# Substitutions at a minibinder's interface with an ArpU family regulator

The target is an ArpU family phage packaging/lysis transcriptional regulator from Bacillus, or possibly one domain of it.

Target sequence: MNQLSFFEDIDEKEMRRLVVKELKNYKALCVRMKNQEEQAQAGGIILFPKMKGDDKNHEIRFKQIERTLKHALDEDERRIIEMKYLGNEKVKDSYVYNELMMRRDNFYENKKNAIRLIATALGII

Starting minibinder: MTEKERMTELYRHLRRLFAQAMARGIDTLDGVVAYIRQNLPLSPDDAAEAREATGNRLEATRERQ

The two are predicted to dock like this:
Amino acid sequence: MNQLSFFEDIDEKEMRRLVVKELKNYKALCVRMKNQEEQAQAGGIILFPKMKGDDKNHEIRFKQIERTLKHALDEDERRIIEMKYLGNEKVKDSYVYNELMMRRDNFYENKKNAIRLIATALGII
Amino acid sequence: MTEKERMTELYRHLRRLFAQAMARGIDTLDGVVAYIRQNLPLSPDDAAEAREATGNRLEATRERQ
């Protein structure tokens, strides 16, 4: 057990890195879905060139992350993820837990749980 | 109920009461704390906790501006 605690710490850091990367991608996917809806409402106009070899799984990826955020997290966990990772500006952890009126220790536990739940729901772990 | 669970519940009540105070135009530390204490029985330790949390929340709002 003690020999595996080092690997657990490394795995948790890598897990968090991958989750944060997917959340940043989700921000762009949210904008993509809105832009595509606007193009469809304008009669299916094409405004921008497409790169060769573009990944076509954007809609599925968006839907899976959206479902994860809506259904895998409780309200406190979701608010933390939204304010910390999905906002337009980087904010300090202390701003988030003070704005949410959440005790500091409870905030870090909720943040850790939220990241683990997202990783589980997306199959990263 | 563990102390951690009790504190979590306390903070849920504090969030609700803070929002109610703001809706009534009460936006000073002393005013919000008085509103909270009128609407939630608090031990002396929990009252100190509520005052600290309220002050931190009000400071967060001012930092946004």

The target site includes an acidic stretch from Asp74 to Glu77, a helix bearing Tyr95, Asn98 and Glu99, and a loop formed by Met101, Met102 and Arg103. The 65-residue binder faces it with helices 1 and 3; every residue numbered above 65 here is the target's.

All structures and outcomes below come from computation, not measurement. Each design is made from, and compared with, the best so far, called the working design.

## Helix 1 and the target's acidic stretch

The first design is Y11R+R57Q. Binder Tyr11 rests against the target loop, while Arg57 pairs with target Glu99 and touches Met101. The variant's interaction is predicted to gain strength over the start, and it becomes the working design. The binder shifts: Arg11 forms a salt bridge with target Asp76 and a hydrogen bond with Asn106, and binder Lys4 leaves target Glu109 for Asp74, Glu77 and Asn110. Gln57 keeps only Met101. Better charge matching along helix 1 probably outweighs the lost Glu99 pairing.

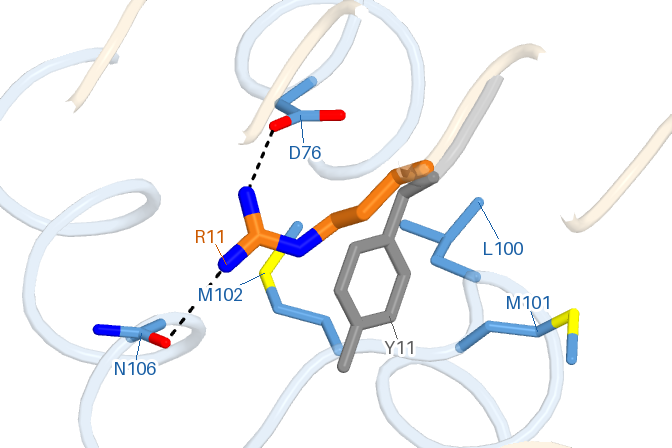
Y11R with the old binder laid onto the new pose, old side chain gray, new one orange, and target residues including Asp76, Met102 and Asn106 blue. Dashes in these pictures mark polar contacts in a single prediction; a bond that most other predictions lack is treated as absent in the text.

K4N+R12H+A53V replaces that lysine, along with Arg12, paired with target Glu75, and Ala53, against Met101. Predicted binding after these substitutions is greatly reduced. Asn4 finds no lasting partner, His12 trades a salt bridge for a hydrogen bond, and Val53 adds Met102. Removing positive charge opposite the acidic stretch is the likely cost.

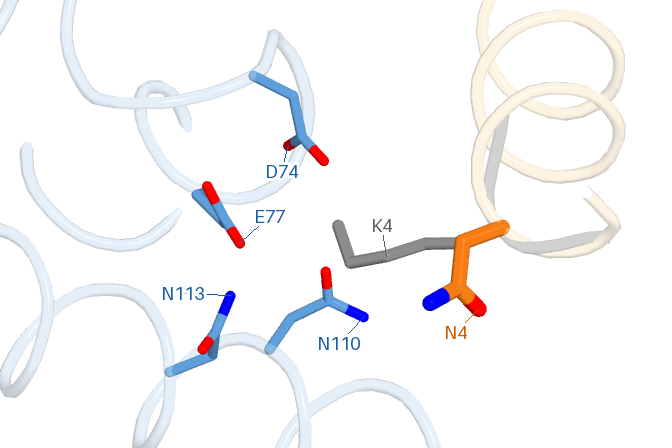
K4N beside target Asp74, Glu77 and Asn110.

## Both helices and the methionine loop

A53V+N56R changes helix 3, where Ala53 touches target Met101 and Asn56 grazes Asn98. Under this pair, modelled binding is better, and both are carried forward. Val53 spreads across Met101, Met102 and Arg103, while Arg56 hydrogen-bonds to Asn98. Fuller packing, the new bond or both could be responsible.

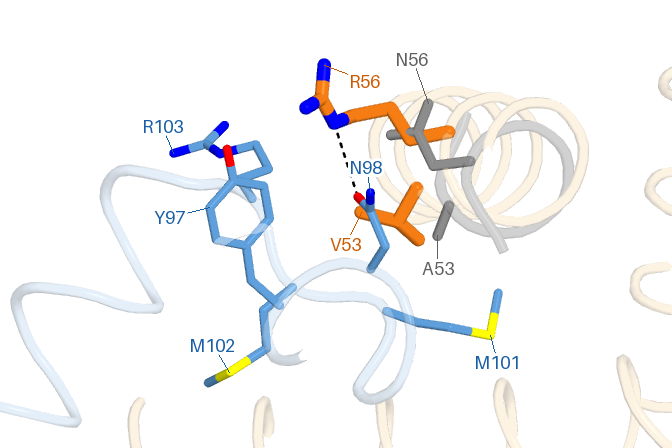
A53V+N56R near target Asn98, Met101, Met102 and Arg103.

K4H+V53D alters the lysine paired with target Asp74 and Glu77 and the valine on the loop. The computed takeaway is that binding deteriorates sharply. No reliable pose emerges, so any reason is conjecture: histidine is shorter than lysine and mostly neutral, and aspartate is a poor neighbour for nonpolar methionines.

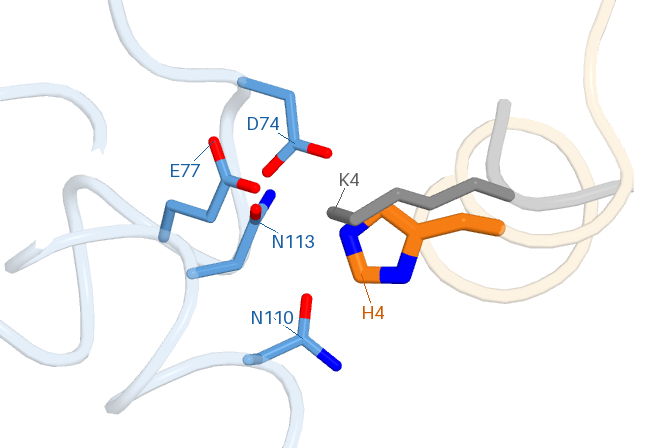
K4H laid onto the earlier pose, with target Asp74, Glu77 and Asn110.

K4Q+R11L replaces the same lysine and Arg11, the partner of target Asp76 and Asn106. Were the binder to take these on, the expected result would be a large loss of binding. Its placement becomes uncertain. Neither new side chain can form a salt bridge, which plausibly leaves helix 1 unanchored.

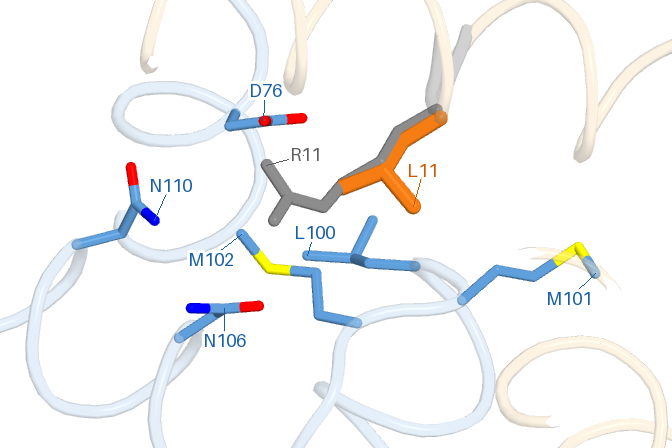
R11L laid onto the earlier pose, with target Asp76, Met102 and Asn106.

In Q20E+R56N+Q57R, the outgoing Gln20 has no regular target partner, Arg56 bonds to target Asn98, and Gln57 now only brushes Asn98 and Glu99. The predicted interaction gains strength, making this the working design. Restored Arg57 lies along Asn98, Glu99 and Met101 and forms a salt bridge with Glu99. It is the likeliest contributor, since Glu20 stays off the target and Asn56 scarcely reaches it, though its effect is not isolated.

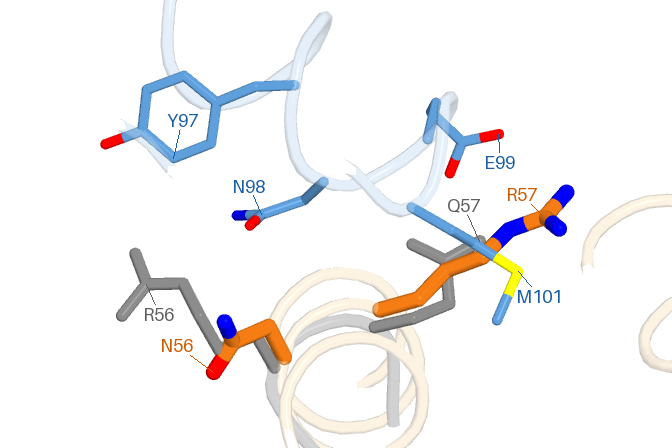
Q57R+R56N near target Asn98, Glu99 and Met101.

## Polar contacts across the interface

T8K+R64G changes Thr8, which touches target Glu75 and hydrogen-bonds to Asp76, and Arg64, which lies on Tyr95 and pairs with Glu99. Binding afterward is computed to be reduced. Lys8 engages Asp74, Asp76 and Asn110, but binder Lys4 loses its partners, and Gly64 hardly meets Tyr95. The lysines may compete for one patch, while glycine gives up the arginine's reach.

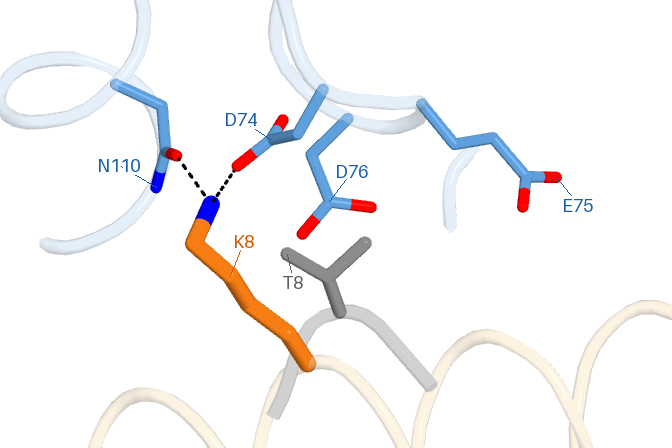
T8K beside target Asp74, Glu75, Asp76 and Asn110.

K4R+R15Y exchanges Lys4, at target Asp74 and Glu77, and Arg15, which pairs with Glu75 and Asp76 and bonds to the Leu100 backbone. Under these substitutions, predicted binding is worse. Arg4 preserves the lysine's contacts, whereas Tyr15 merely leans on Arg79 and Leu100. This suggests that the lost polar bonds at position 15 matter more.

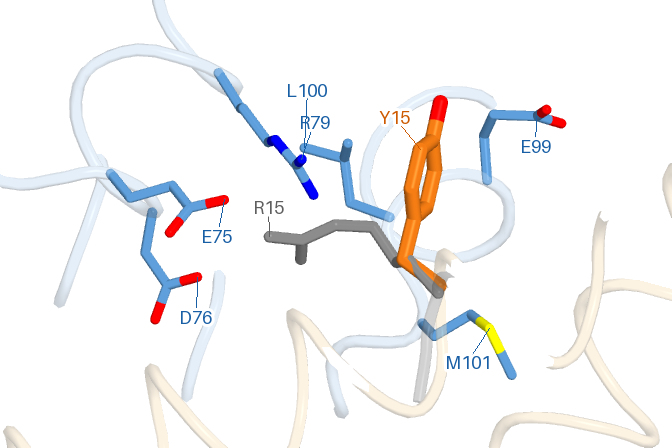
R15Y with target Glu75, Asp76, Arg79 and Leu100.

## Helix 3 beside target Arg103

E49Y+V53M changes Glu49, against target Arg103, and Val53, against Met101 and Met102. The modelled takeaway is that binding holds about steady, so the working design stays. Tyr49 bonds to the Met101 backbone, Met53 extends to Arg103, and binder Glu52 forms a salt bridge with Arg103. The contacts do not explain why these additions bring no gain.

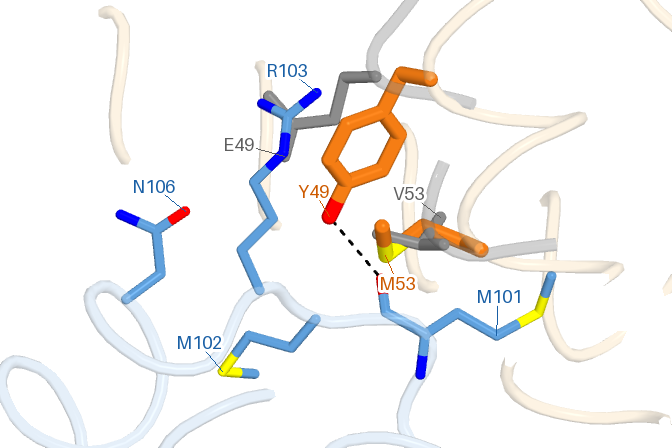
V53M+E49Y beside target Met101, Met102 and Arg103.

A23R+E52R+V53A replaces Ala23, which has no stable contact, Glu52, against target Arg103, and Val53, on the methionines. Were the binder to adopt them, little change in binding would be expected, and they are not kept. Arg23 stays unengaged, Arg52 touches Arg103 despite their like charges, and Ala53 retains only Met101. Rearrangements elsewhere, including a salt bridge from binder Arg64 to target Glu89, may compensate.

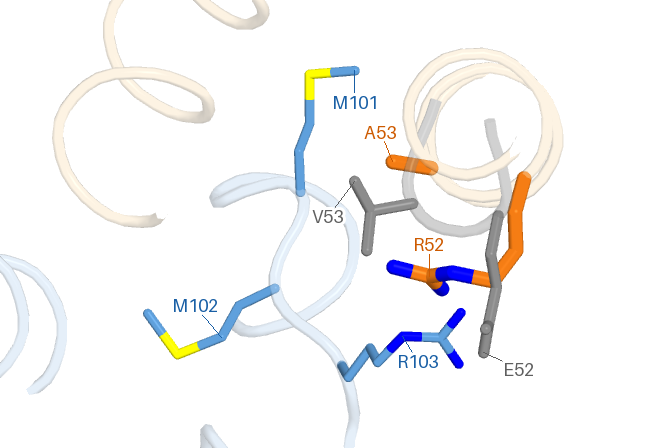
E52R+V53A with target Met101, Met102 and Arg103.

K4I+E52F+R57A puts nonpolar residues in place of Lys4 at the target's acidic stretch, Glu52 at Arg103 and Arg57 at Glu99. The interaction is predicted to lose much of its strength against the working design. Ile4 has no persistent contact, Phe52 still meets Arg103, and Ala57 reaches only Met101. Losing salt bridges on both helices probably explains the drop.

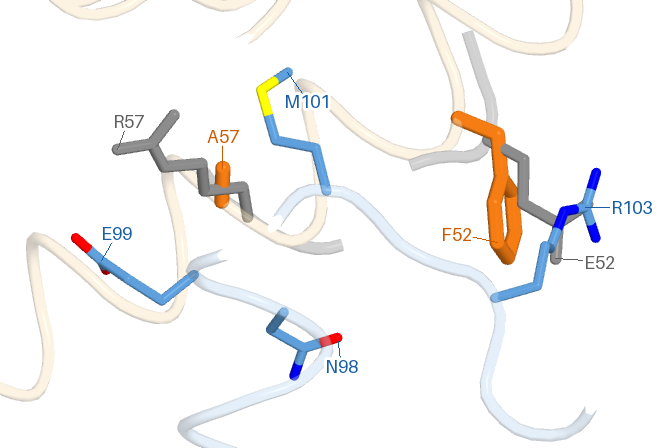
R57A+E52F near target Glu99, Met101 and Arg103.

## Charged side chains and the loop's neighbours

R11E+E49F reverses the charge of Arg11, paired with target Asp76, and replaces Glu49, beside Arg103. Computed binding after this pair is reduced. Glu11 sits near the like-charged Asp76 but forms a salt bridge with Arg103, which Phe49 also touches. The pose shifts, returning binder Lys4 to target Glu109 as at the start. Position 11 thus appears to steer where helix 1 settles.

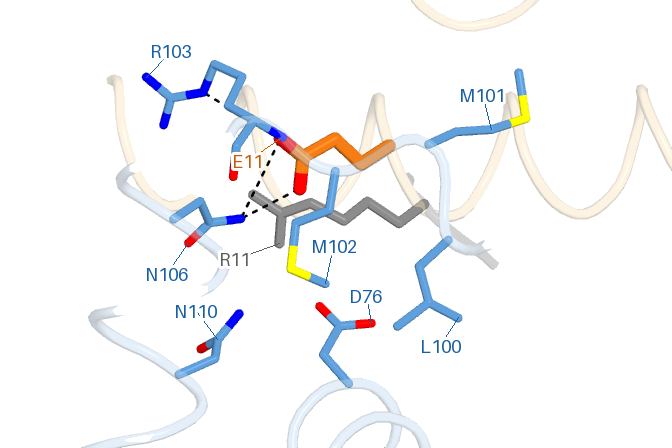
R11E with target Asp76, Met102, Arg103 and Asn106.

T8K+R15N changes Thr8 and Arg15, which both contact target Glu75 and Asp76. Under these substitutions, modelled binding is far worse. Lys8 pairs with Asp74, binder Lys4 again loses its partners, and Asn15 only skims Glu99, Leu100 and Met101. Asparagine seems to lack the necessary length and charge, compounding the disturbance at position 4.

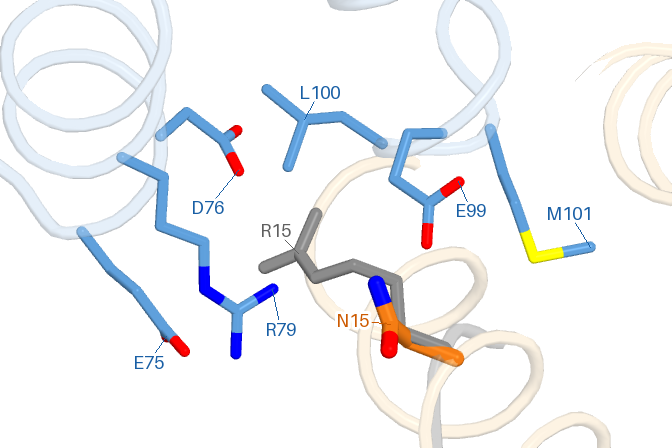
R15N near target Glu75, Asp76, Leu100 and Met101.

E52R+V53A revisits the residues touching target Arg103 and the methionines, this time leaving binder Ala23 alone. The predicted takeaway is that binding holds roughly steady, and the pair is not adopted. Arg52 again lies against Arg103, and Ala53 against Met101. The matching outcome suggests that Arg23 adds little and that positions 52 and 53 have some latitude.

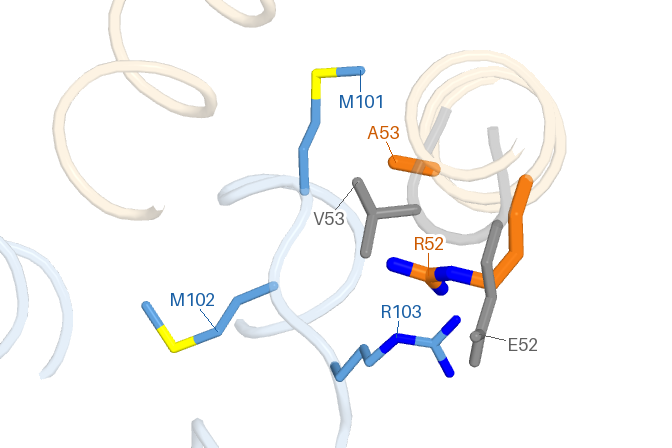
V53A+E52R beside target Met101, Met102 and Arg103.

T8K+F18I replaces Thr8, bonded to target Asp76, and Phe18, whose side chain rests on Met101. Were the binder to take on both, a severe loss of binding would be expected. The complex has no dependable arrangement to inspect. Lys8 may disturb binder Lys4 as before, and isoleucine may cover the methionine less well than an aromatic ring does.

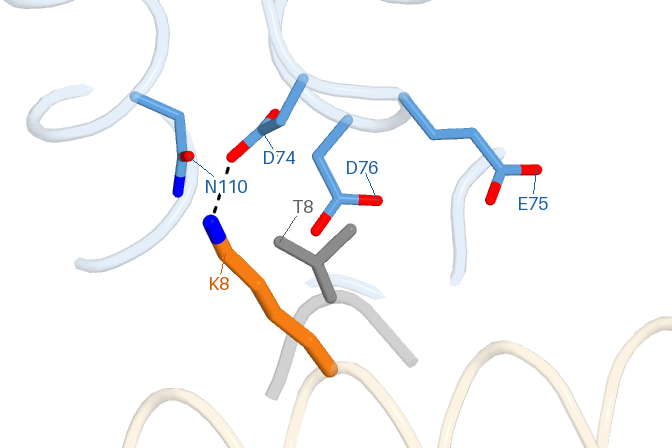
T8K with target Asp74, Glu75, Asp76 and Asn110.

## Around target Glu99 and Leu100

R57V+R64L replaces the arginines that pair with target Glu99; Arg57 also lies along Asn98 and Met101, and Arg64 along Tyr95. The modelled interaction loses strength against the working design. Val57 touches only Asn98, and Leu64 makes no lasting contact. Shorter nonpolar side chains leave Glu99 without these positive partners, a likely reason for the decline.

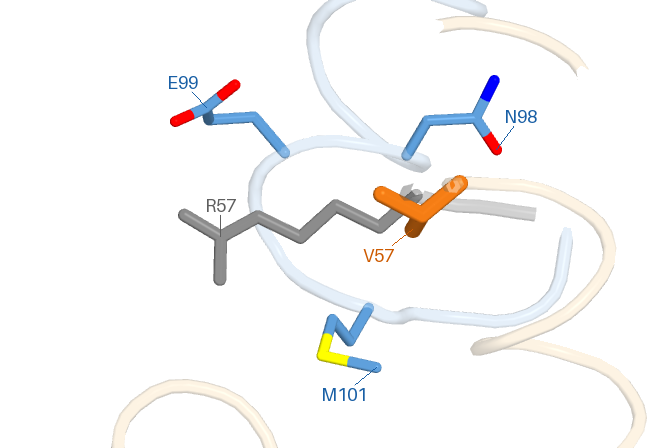
R57V near target Asn98, Glu99 and Met101.

T8H+N56I+R57S changes Thr8 at target Glu75 and Asp76, Asn56 at the edge of Asn98, and Arg57 at Glu99. Predicted binding afterward is sharply reduced, and the binder cannot be placed with confidence. Serine cannot reproduce the salt bridge, and histidine may crowd the threonine's space, but the effects cannot be separated.

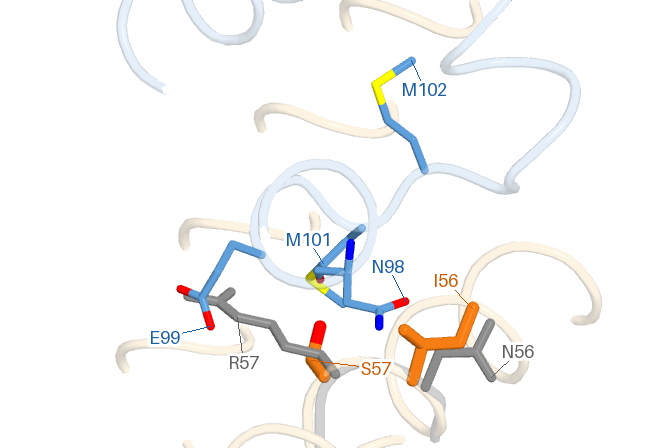
R57S+N56I laid onto the earlier pose, with target Asn98, Glu99 and Met101.

E49D+R57A+A60R alters Glu49 by target Arg103, Arg57 by Glu99 and Ala60 by Asn98. Under this combination, computed binding is worse. Asp49 forms a salt bridge with Arg103, and Arg60 reaches Glu99 and Tyr95, but Ala57 keeps only Met101 and binder Arg64 comes off Tyr95. An arginine one helical turn along apparently does not replace the one at position 57.

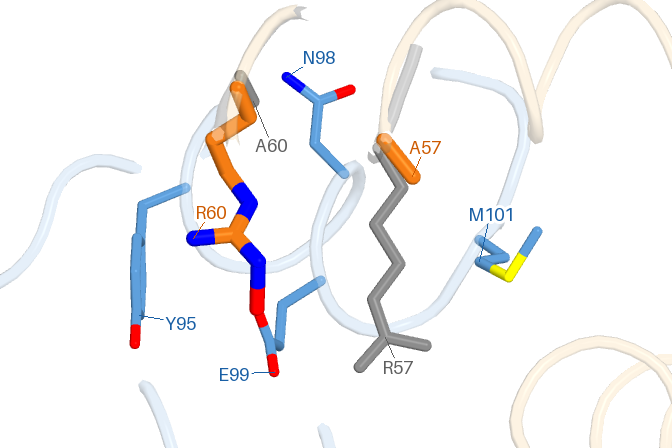
R57A+A60R with target Tyr95, Asn98, Glu99 and Met101.

R12K+R15N+V53F replaces Arg12, paired with target Glu75, Arg15, spanning the acidic stretch and Leu100, and Val53, on the methionines. The takeaway from the prediction is that binding deteriorates greatly. No trustworthy pose results. Lysine conserves the charge at position 12, so the loss of Arg15 or the bulk of Phe53 is the more plausible cause.

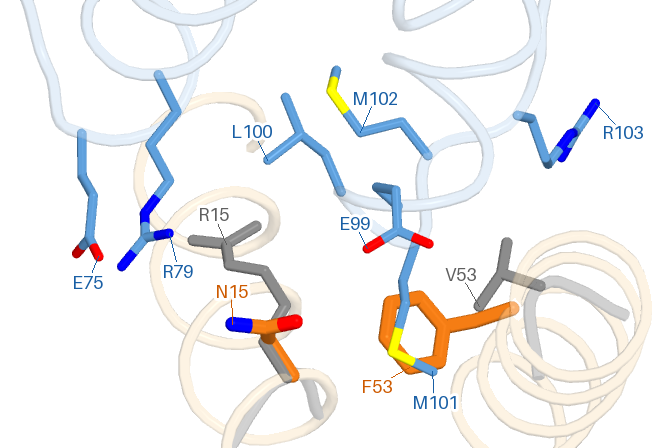
R15N+V53F laid onto the earlier pose, with target Glu75, Leu100, Met101 and Met102.

## The whole interface

The best design overall is the working design reached with Q20E+R56N+Q57R. Because positions 56 and 57 return to their original residues, it differs from the start by Y11R+Q20E+A53V. It is predicted to bind far better than the start, with a confidently modelled interface.

Final sequence: MTEKERMTELRRHLRRLFAEAMARGIDTLDGVVAYIRQNLPLSPDDAAEAREVTGNRLEATRERQ

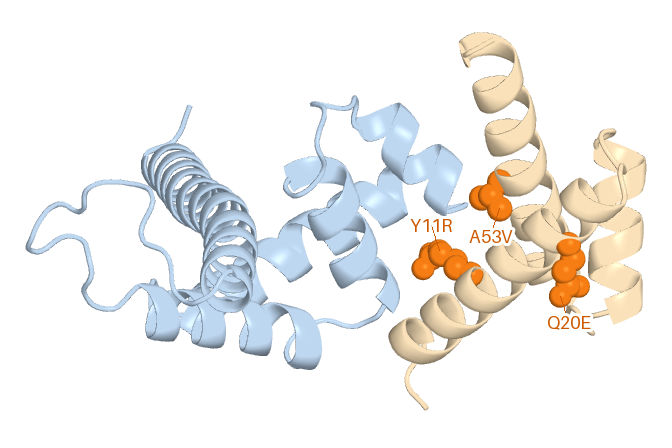
The final complex, with the target pale blue, the binder pale orange and side chains that differ from the start as orange spheres.

The predictions favor a positive face on binder helix 1 opposite the target's acidic stretch. Lys4 pairs with Asp74 and Glu77, Arg11 with Asp76, Arg12 with Glu75, and Arg15 with Glu75 and Asp76, while small, polar Thr8 fits among them. On helix 3, they favor long, positive side chains at positions 57 and 64 to meet target Glu99. Nonpolar binder residues Leu14, Phe18 and Val53 cover target Met101.

Binder positions 49, 52 and 53 look more tolerant, with alanine or methionine at 53 appearing in designs of similar predicted strength. The changes to avoid, judged from combined substitutions, are removing positive charge at positions 4, 11 or 15, placing lysine at 8, shortening Arg57 or Arg64 in this pose, and possibly placing aspartate or phenylalanine at 53. In these models, a new salt bridge is no guarantee of a gain, especially when it displaces contacts that already hold a helix in place.